The surface covered by the binder lay across several helices, a stretch of strand and the adjoining loops of a CBS domain-containing protein from Piscirickettsiaceae. All structures and binding effects described here were model predictions, not experimental findings.

The target sequence was MFIVYSPEGRNRIGQPDPARQPLRVDRTKPSSEVEESPDFPMPQASTSHASGGAQAAAHYASVQEEHARRVVVKIGEIMSSPVVTATPDMPLVEAWQRMQDRKINHLPVINEVTRGVIGLVSSHLILMHAIVDENNQLLLENSVSTVADVMETSVLTTRAETDIRRAAQAMSVYEIGCLPIMDDQEHLTGMVTLSDIVKRLGEEPPLEIYA

The starting minibinder, 67 residues long, was HEFVFSEEQLEEFEEWLEEQIERVEKVIEKREKSGDDEEDEVMMELLPDHLEDLMDQLEEIRRRRRQ

Backbone model:
Amino acid sequence: MFIVYSPEGRNRIGQPDPARQPLRVDRTKPSSEVEESPDFPMPQASTSHASGGAQAAAHYASVQEEHARRVVVKIGEIMSSPVVTATPDMPLVEAWQRMQDRKINHLPVINEVTRGVIGLVSSHLILMHAIVDENNQLLLENSVSTVADVMETSVLTTRAETDIRRAAQAMSVYEIGCLPIMDDQEHLTGMVTLSDIVKRLGEEPPLEIYA
Amino acid sequence: HEFVFSEEQLEEFEEWLEEQIERVEKVIEKREKSGDDEEDEVMMELLPDHLEDLMDQLEEIRRRRRQ
């Protein structure tokens, strides 16, 4: 299950209308605005009505993929927990130093009152707001001083039970580098990055073929 | 008051990117030696795209440091 948190509210992925919600988490280059996984919006919309025989081909494909699984790695097995976080009013210098000290590049941003995820900040996002001064120094001006000034506010999240391959697919389709992990009460319980997935792929045993 | 990035801060971030690139490259190489039957298509697409993104980030920070 994937949920997007944004200033407009929360949206479950697998709902119609993929043209409306480009994700902006940790982008380093222009994304293709229509580059989505067919598996996220299409399979759920078309297979949710498979009570009749007319949808048997789509149903069989889904069942075949489940039976092909041999080793399932869930995001909960590789996620970072407890999560290092930021607040919207945290100074950017503090957020930067926290990421460097912990050797991480992403911080989920939480609302101090609700404890909900409201954003995502990264070392790359901070640097993209920097300017070069007359002495060739890279700096942030005082008008760009807090996490809220630079954070991405449309945040894709998932659950600890999500398959690693499904998470990787979402990261590829939405061109994002990390996924905050939420529980049933919308509390942040962990985080996984592309770096975490790559590290698991370099370990034994190898992942099996599944979707 | 401005936040000026130190050369040490920028160097540490650049080194982190270089480490991630090396890790991705090693995983790609391991997969090529093992053959395709042990990996799925999603992972095969993810690794080159991730590598390209890391390389783009590294080039961007190097370009900014030269300015």

A short strand near the binder's N-terminus paired with the target around L138–L140, and two helices followed. Each design was made from, and compared with, the best one so far, termed the baseline.

Introducing D56R into the binder raised its predicted affinity. Neither residue made a steady target contact from this site on the second helix, so direct contacts did not explain the gain. The pose shifted, and binder Q9 gained hydrogen bonds to target W96 and Q97. D56R was carried forward.

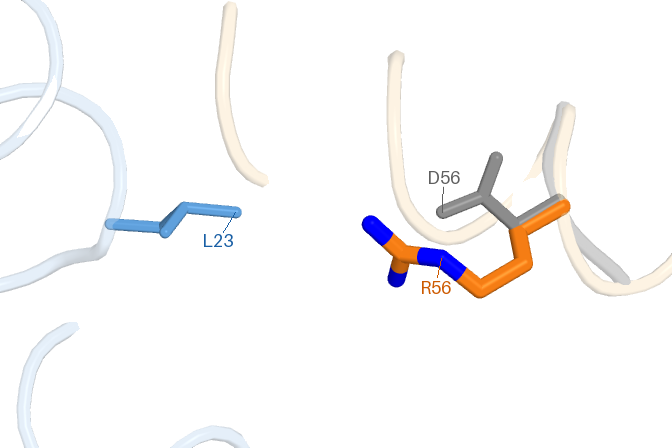
D56R near target L23, with the old binder laid onto the new pose, the old side chain gray, the new one orange and target residues blue. The close-ups each come from a single predicted structure, whose polar contacts are dashed; the discussion ignores those that don't recur across predictions.

With F3L/E39I, predicted binding deteriorated sharply, and the complex could not be placed with confidence. Binder F3, in the strand, had rested against target V93, W96 and L140, while E39 had formed salt bridges with target R70 and R165. Losing either the ring or the charge could have been responsible.

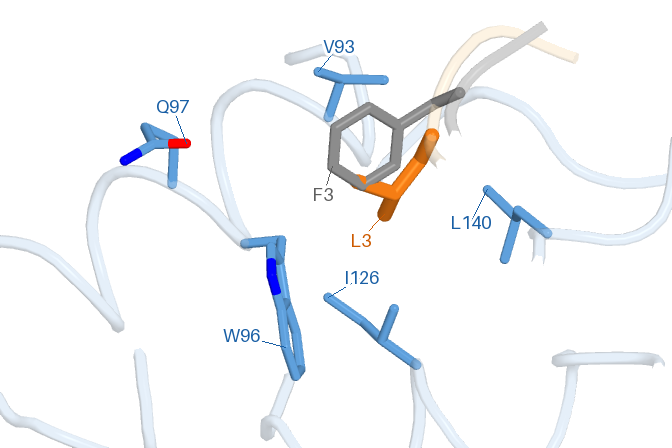
F3L with target V93, W96, Q97, I126 and L140.

Adding F3H/F5M was expected to make binding much weaker, and again no reliable pose emerged. Binder F5, just beyond the strand, had occupied a hydrophobic patch including target W96, I126, L127 and L138. Polar histidine and flexible methionine probably replaced the two phenyl rings poorly.

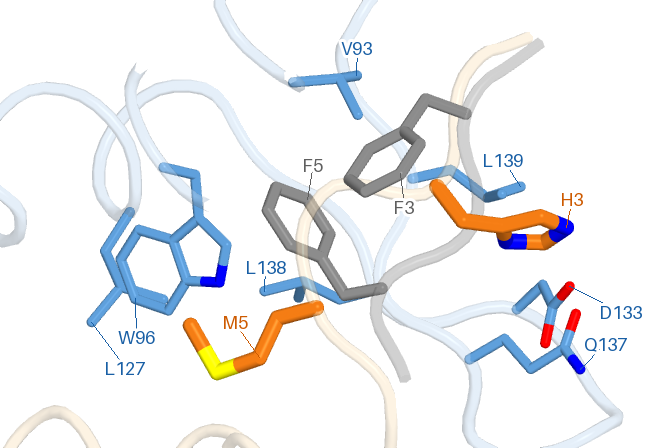
F3H/F5M with target V93, W96, L127 and L138 among the surrounding residues.

E2P/D40E/R65A appeared detrimental to predicted binding. Binder D40 had formed a salt bridge with target R165, whereas the longer E40 lay near target E208, a like charge. P2 only grazed the target, and A65 lost the arginine's faint contact with target L138. Repulsion was a plausible cause, though it was not isolated.

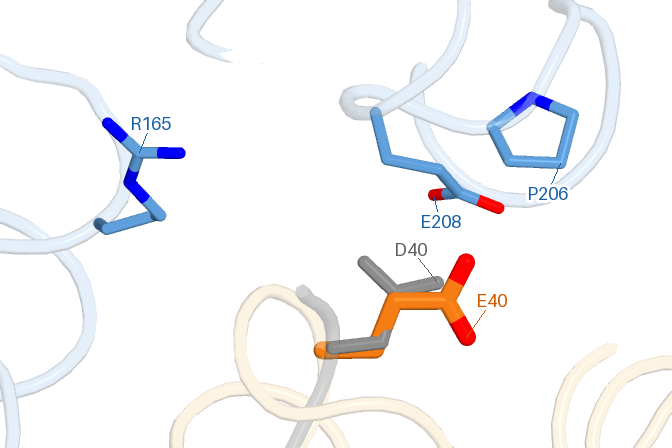
D40E with target R165, P206 and E208.

Introducing E2S/F13D greatly lowered predicted affinity and left the pose uncertain. Binder E2 had scarcely reached target N142, but F13, on the first helix, had packed against target N105, S123 and L127. Putting a small charged group in place of that ring seemed the likelier liability.

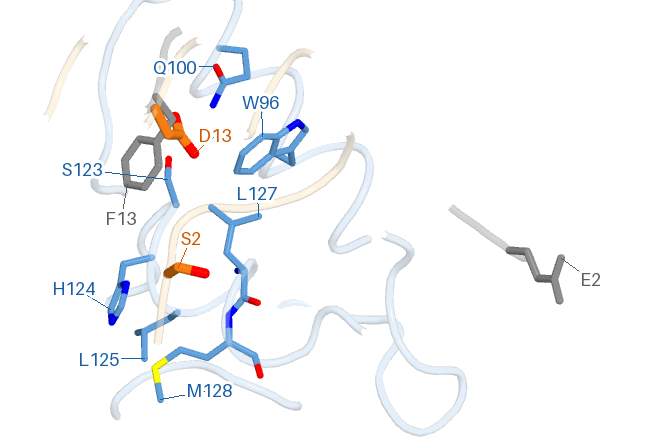
E2S/F13D laid onto the earlier design's pose, with target W96, S123 and L127 among the residues drawn.

With E39K/E45M, modelled binding fell below the baseline, and no dependable pose was found. Binder E45 had made no lasting target contact. Lysine at 39, however, reversed a charge that had paired with target R70 and R165, and may have been repelled by them.

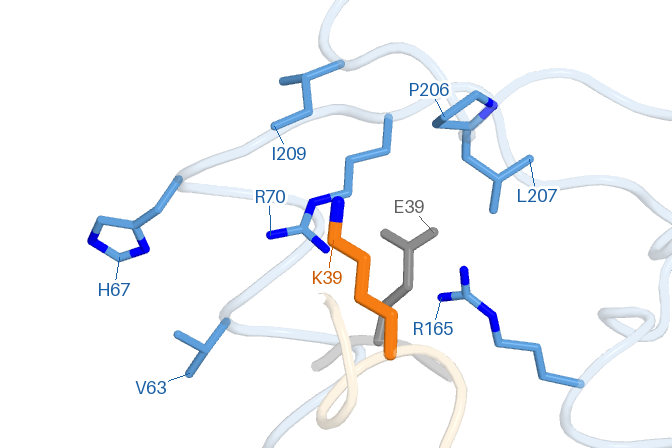
E39K with target R70, R165 and neighbouring residues.

Adding Q57L/E60V was predicted to weaken binding greatly, with no trustworthy pose. On the binder's second helix, Q57 had lain against target H124, and E60 had brushed it. Polar side chains may have suited this spot better, although such modest contacts hardly accounted for so large a loss.

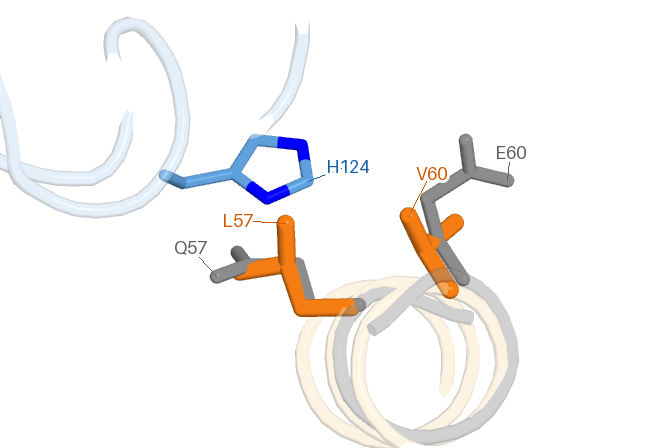
Q57L/E60V laid onto the earlier design's pose, beside target H124.

K30M/H50Y appeared strongly beneficial to predicted binding. Binder H50 had packed on target L194, and Y50 reached V198 as well, suggesting that a larger ring covered this hydrophobic surface better. M30 gave up the lysine's hydrogen bond to the backbone of target G202 and made only light contact. The pose also shifted, bringing binder F3 against target L92. Neither mutation could be credited alone, and both entered the baseline.

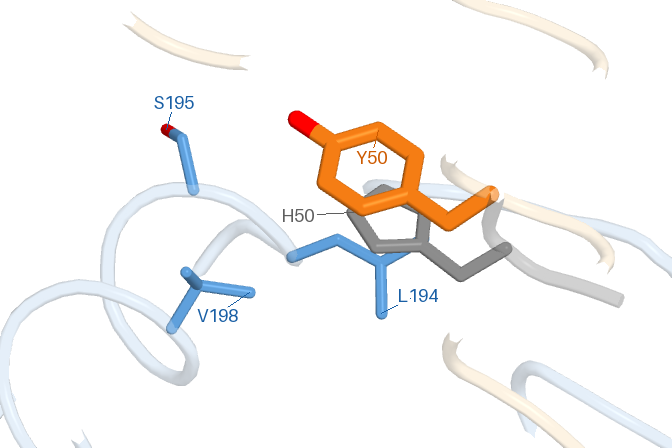
H50Y with target L194, S195 and V198.

Introducing Q57Y lowered the computed affinity. Tyrosine packed on target H124 as glutamine had, and the contacts offered no clear reason for the decline. Taken with the earlier leucine design, this suggested that a more hydrophobic side chain was of no help here.

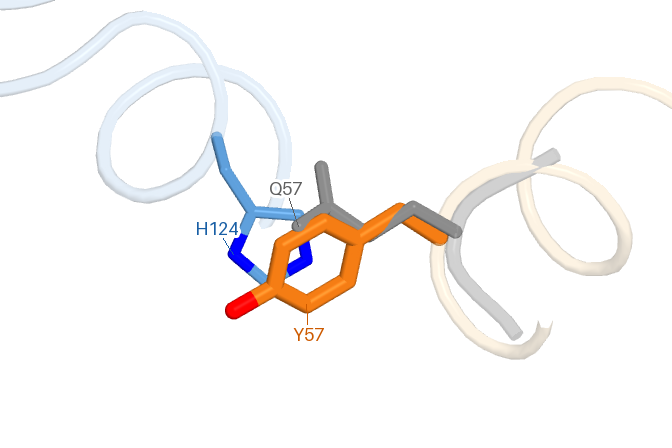
Q57Y beside target H124.

With F5Y/L46R, predicted binding deteriorated severely, and the binder's placement became unreliable. Binder F5 had sat among target W96, L127 and L138–L140, and L46, on the second helix, against A168, S172 and L194. A hydroxyl and a charge thus entered largely nonpolar sites, where either could have been costly to bury.

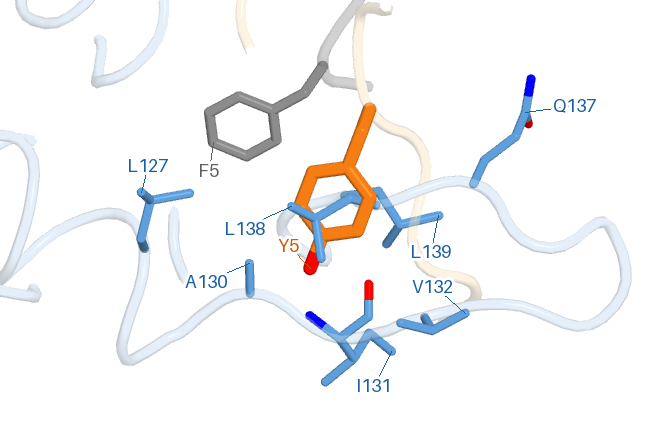
F5Y laid onto the earlier design's pose, with target L127, A130, L138 and L139 among the residues drawn.

Adding F5Q/I61L was expected to make binding far weaker. Binder Q5 kept the backbone pairing with target L138 and hydrogen-bonded to W96, but no longer packed on L127, L139 or L140. L61 lost only a marginal contact with target L127. The new hydrogen bond apparently could not replace the ring's hydrophobic coverage, in keeping with the methionine and tyrosine designs.

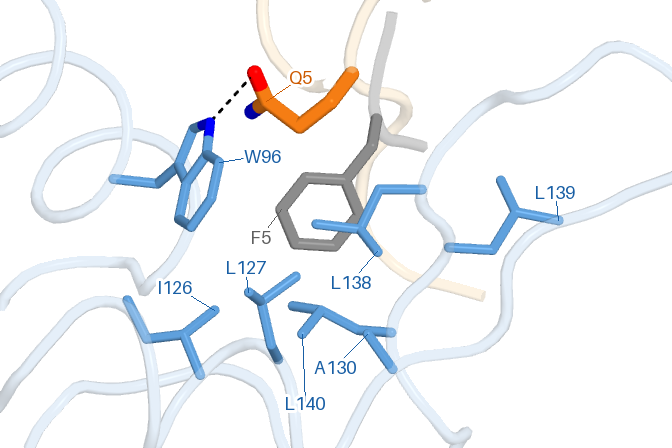
F5Q with target W96, I126, L127, A130 and L138–L140.

F3Y/V27I appeared detrimental to modelled binding. Binder Y3 hydrogen-bonded to target Q97 and kept its backbone pairing, but lost side-chain packing on L92 and L140. On the first helix, I27 extended the valine's contact with target L201 to V198 and G202. Poorer seating of the ring was the more obvious explanation, although crowding by isoleucine was not excluded.

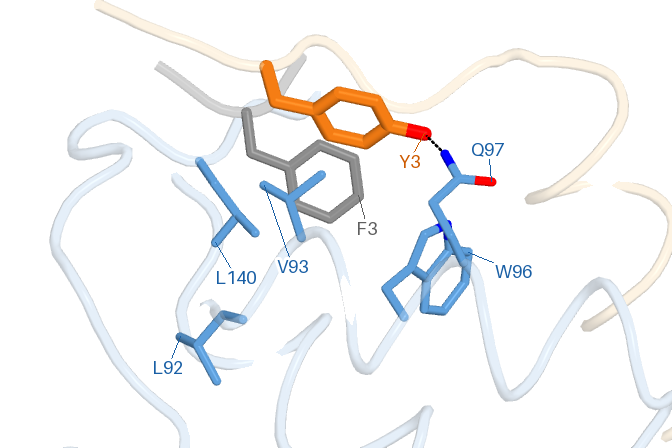
F3Y with target L92, V93, W96, Q97 and L140.

Introducing E2S/M43F raised predicted affinity. Binder M43 had packed only on target A168, whereas F43 also engaged I164, R165, I197 and L201, apparently filling a hydrophobic recess. Where E2 had made glancing contacts, S2 hydrogen-bonded to the target backbone at L140, E141 and V144. Both mutations were retained, with their shares of the gain unresolved. Serine's presence here also pointed to F13D as the cause of the earlier E2S/F13D loss.

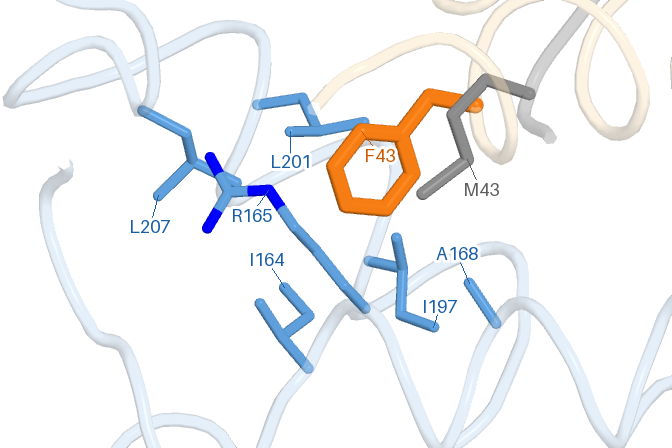
M43F with target I164, R165, A168, I197, L201 and L207.

With E39S/R64E, predicted binding held about steady, and the baseline was unchanged. Binder S39 lost the salt bridge with target R70 but kept a backbone hydrogen bond to R165. E64 still touched target L138, without the arginine's hydrogen bonds to the backbone of L127 and A130. These lost interactions seemed dispensable, so the earlier isoleucine and lysine designs probably did not suffer merely from lacking an acid at 39.

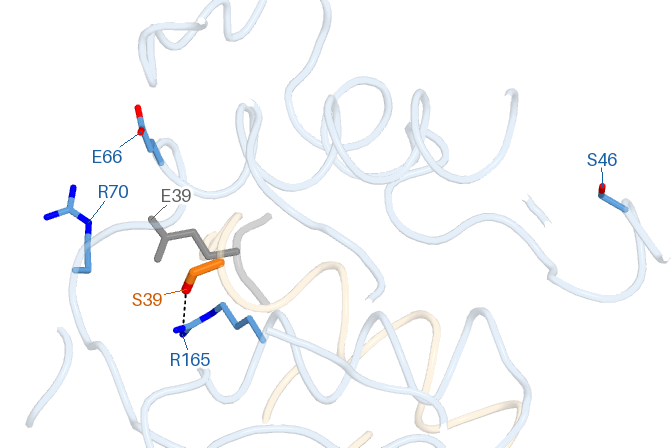
E39S with target S46, E66, R70 and R165.

Adding Q20E/D37S/V42I was predicted to make binding tighter, and all three were kept. On the binder's first helix, E20 hydrogen-bonded to target S195, which Q20 had only skimmed. S37, in the loop between the helices, lay lightly against target E208, where an acid might have been unfavorable. I42 packed on target R165, A168 and Q169, as valine had. The gain could not be assigned to one mutation, and it came despite losing the salt bridges from binder E39 to target R70 and from D40 to R165.

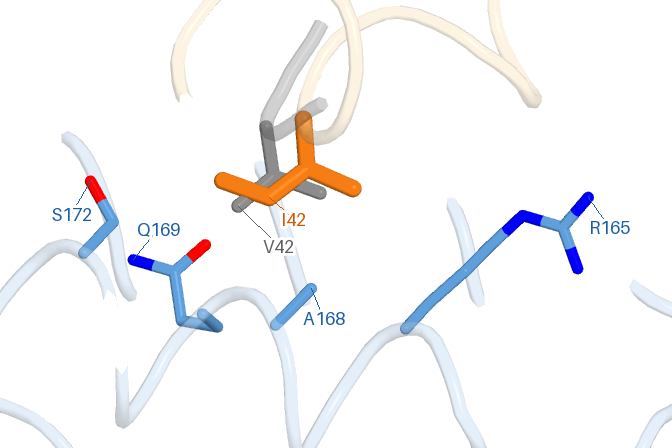
V42I with target R165, A168, Q169 and S172.

This design was the best overall, with a confidently modelled interface and far better predicted binding than the start. It carried E2S/Q20E/K30M/D37S/V42I/M43F/H50Y/D56R.

Its sequence was HSFVFSEEQLEEFEEWLEEEIERVEKVIEMREKSGDSEEDEIFMELLPDYLEDLMRQLEEIRRRRRQ

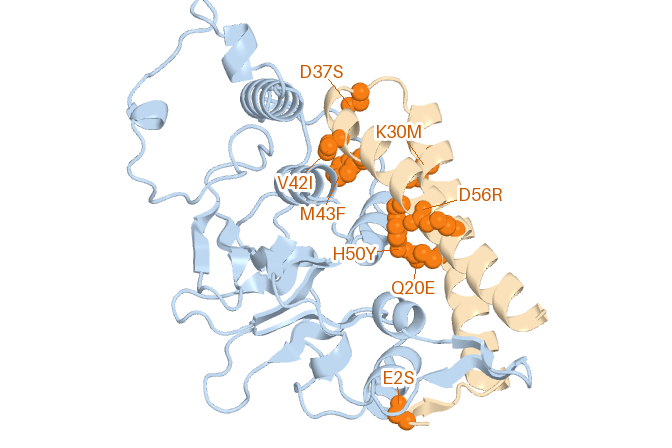
The final complex, with the target pale blue, the binder pale orange and side chains that differ from the start as orange spheres.

Taken together, the predictions favored a binder that covered two hydrophobic regions of the target. At the first, backbone pairing with target L138 and L140 accompanied phenylalanines at binder positions 3, 5 and 13, packed around target W96 and L127. Every design replacing one of these rings fared worse, though each also carried another mutation. At the second, formed by target I164, A168, L194, I197, V198 and L201, the favored designs had aromatic F43 and Y50, supported by aliphatic residues at binder positions 24, 27, 42 and 46.

Around these regions, the predictions favored polar side chains: serine at binder position 2 against the target backbone, glutamate at 20 beside target S195, and glutamine at 57 against target H124. Individual salt bridges appeared expendable. The changes to avoid were polar or charged groups in place of the phenylalanines or L46 and, more tentatively, like charges brought close to target R70, R165 or E208.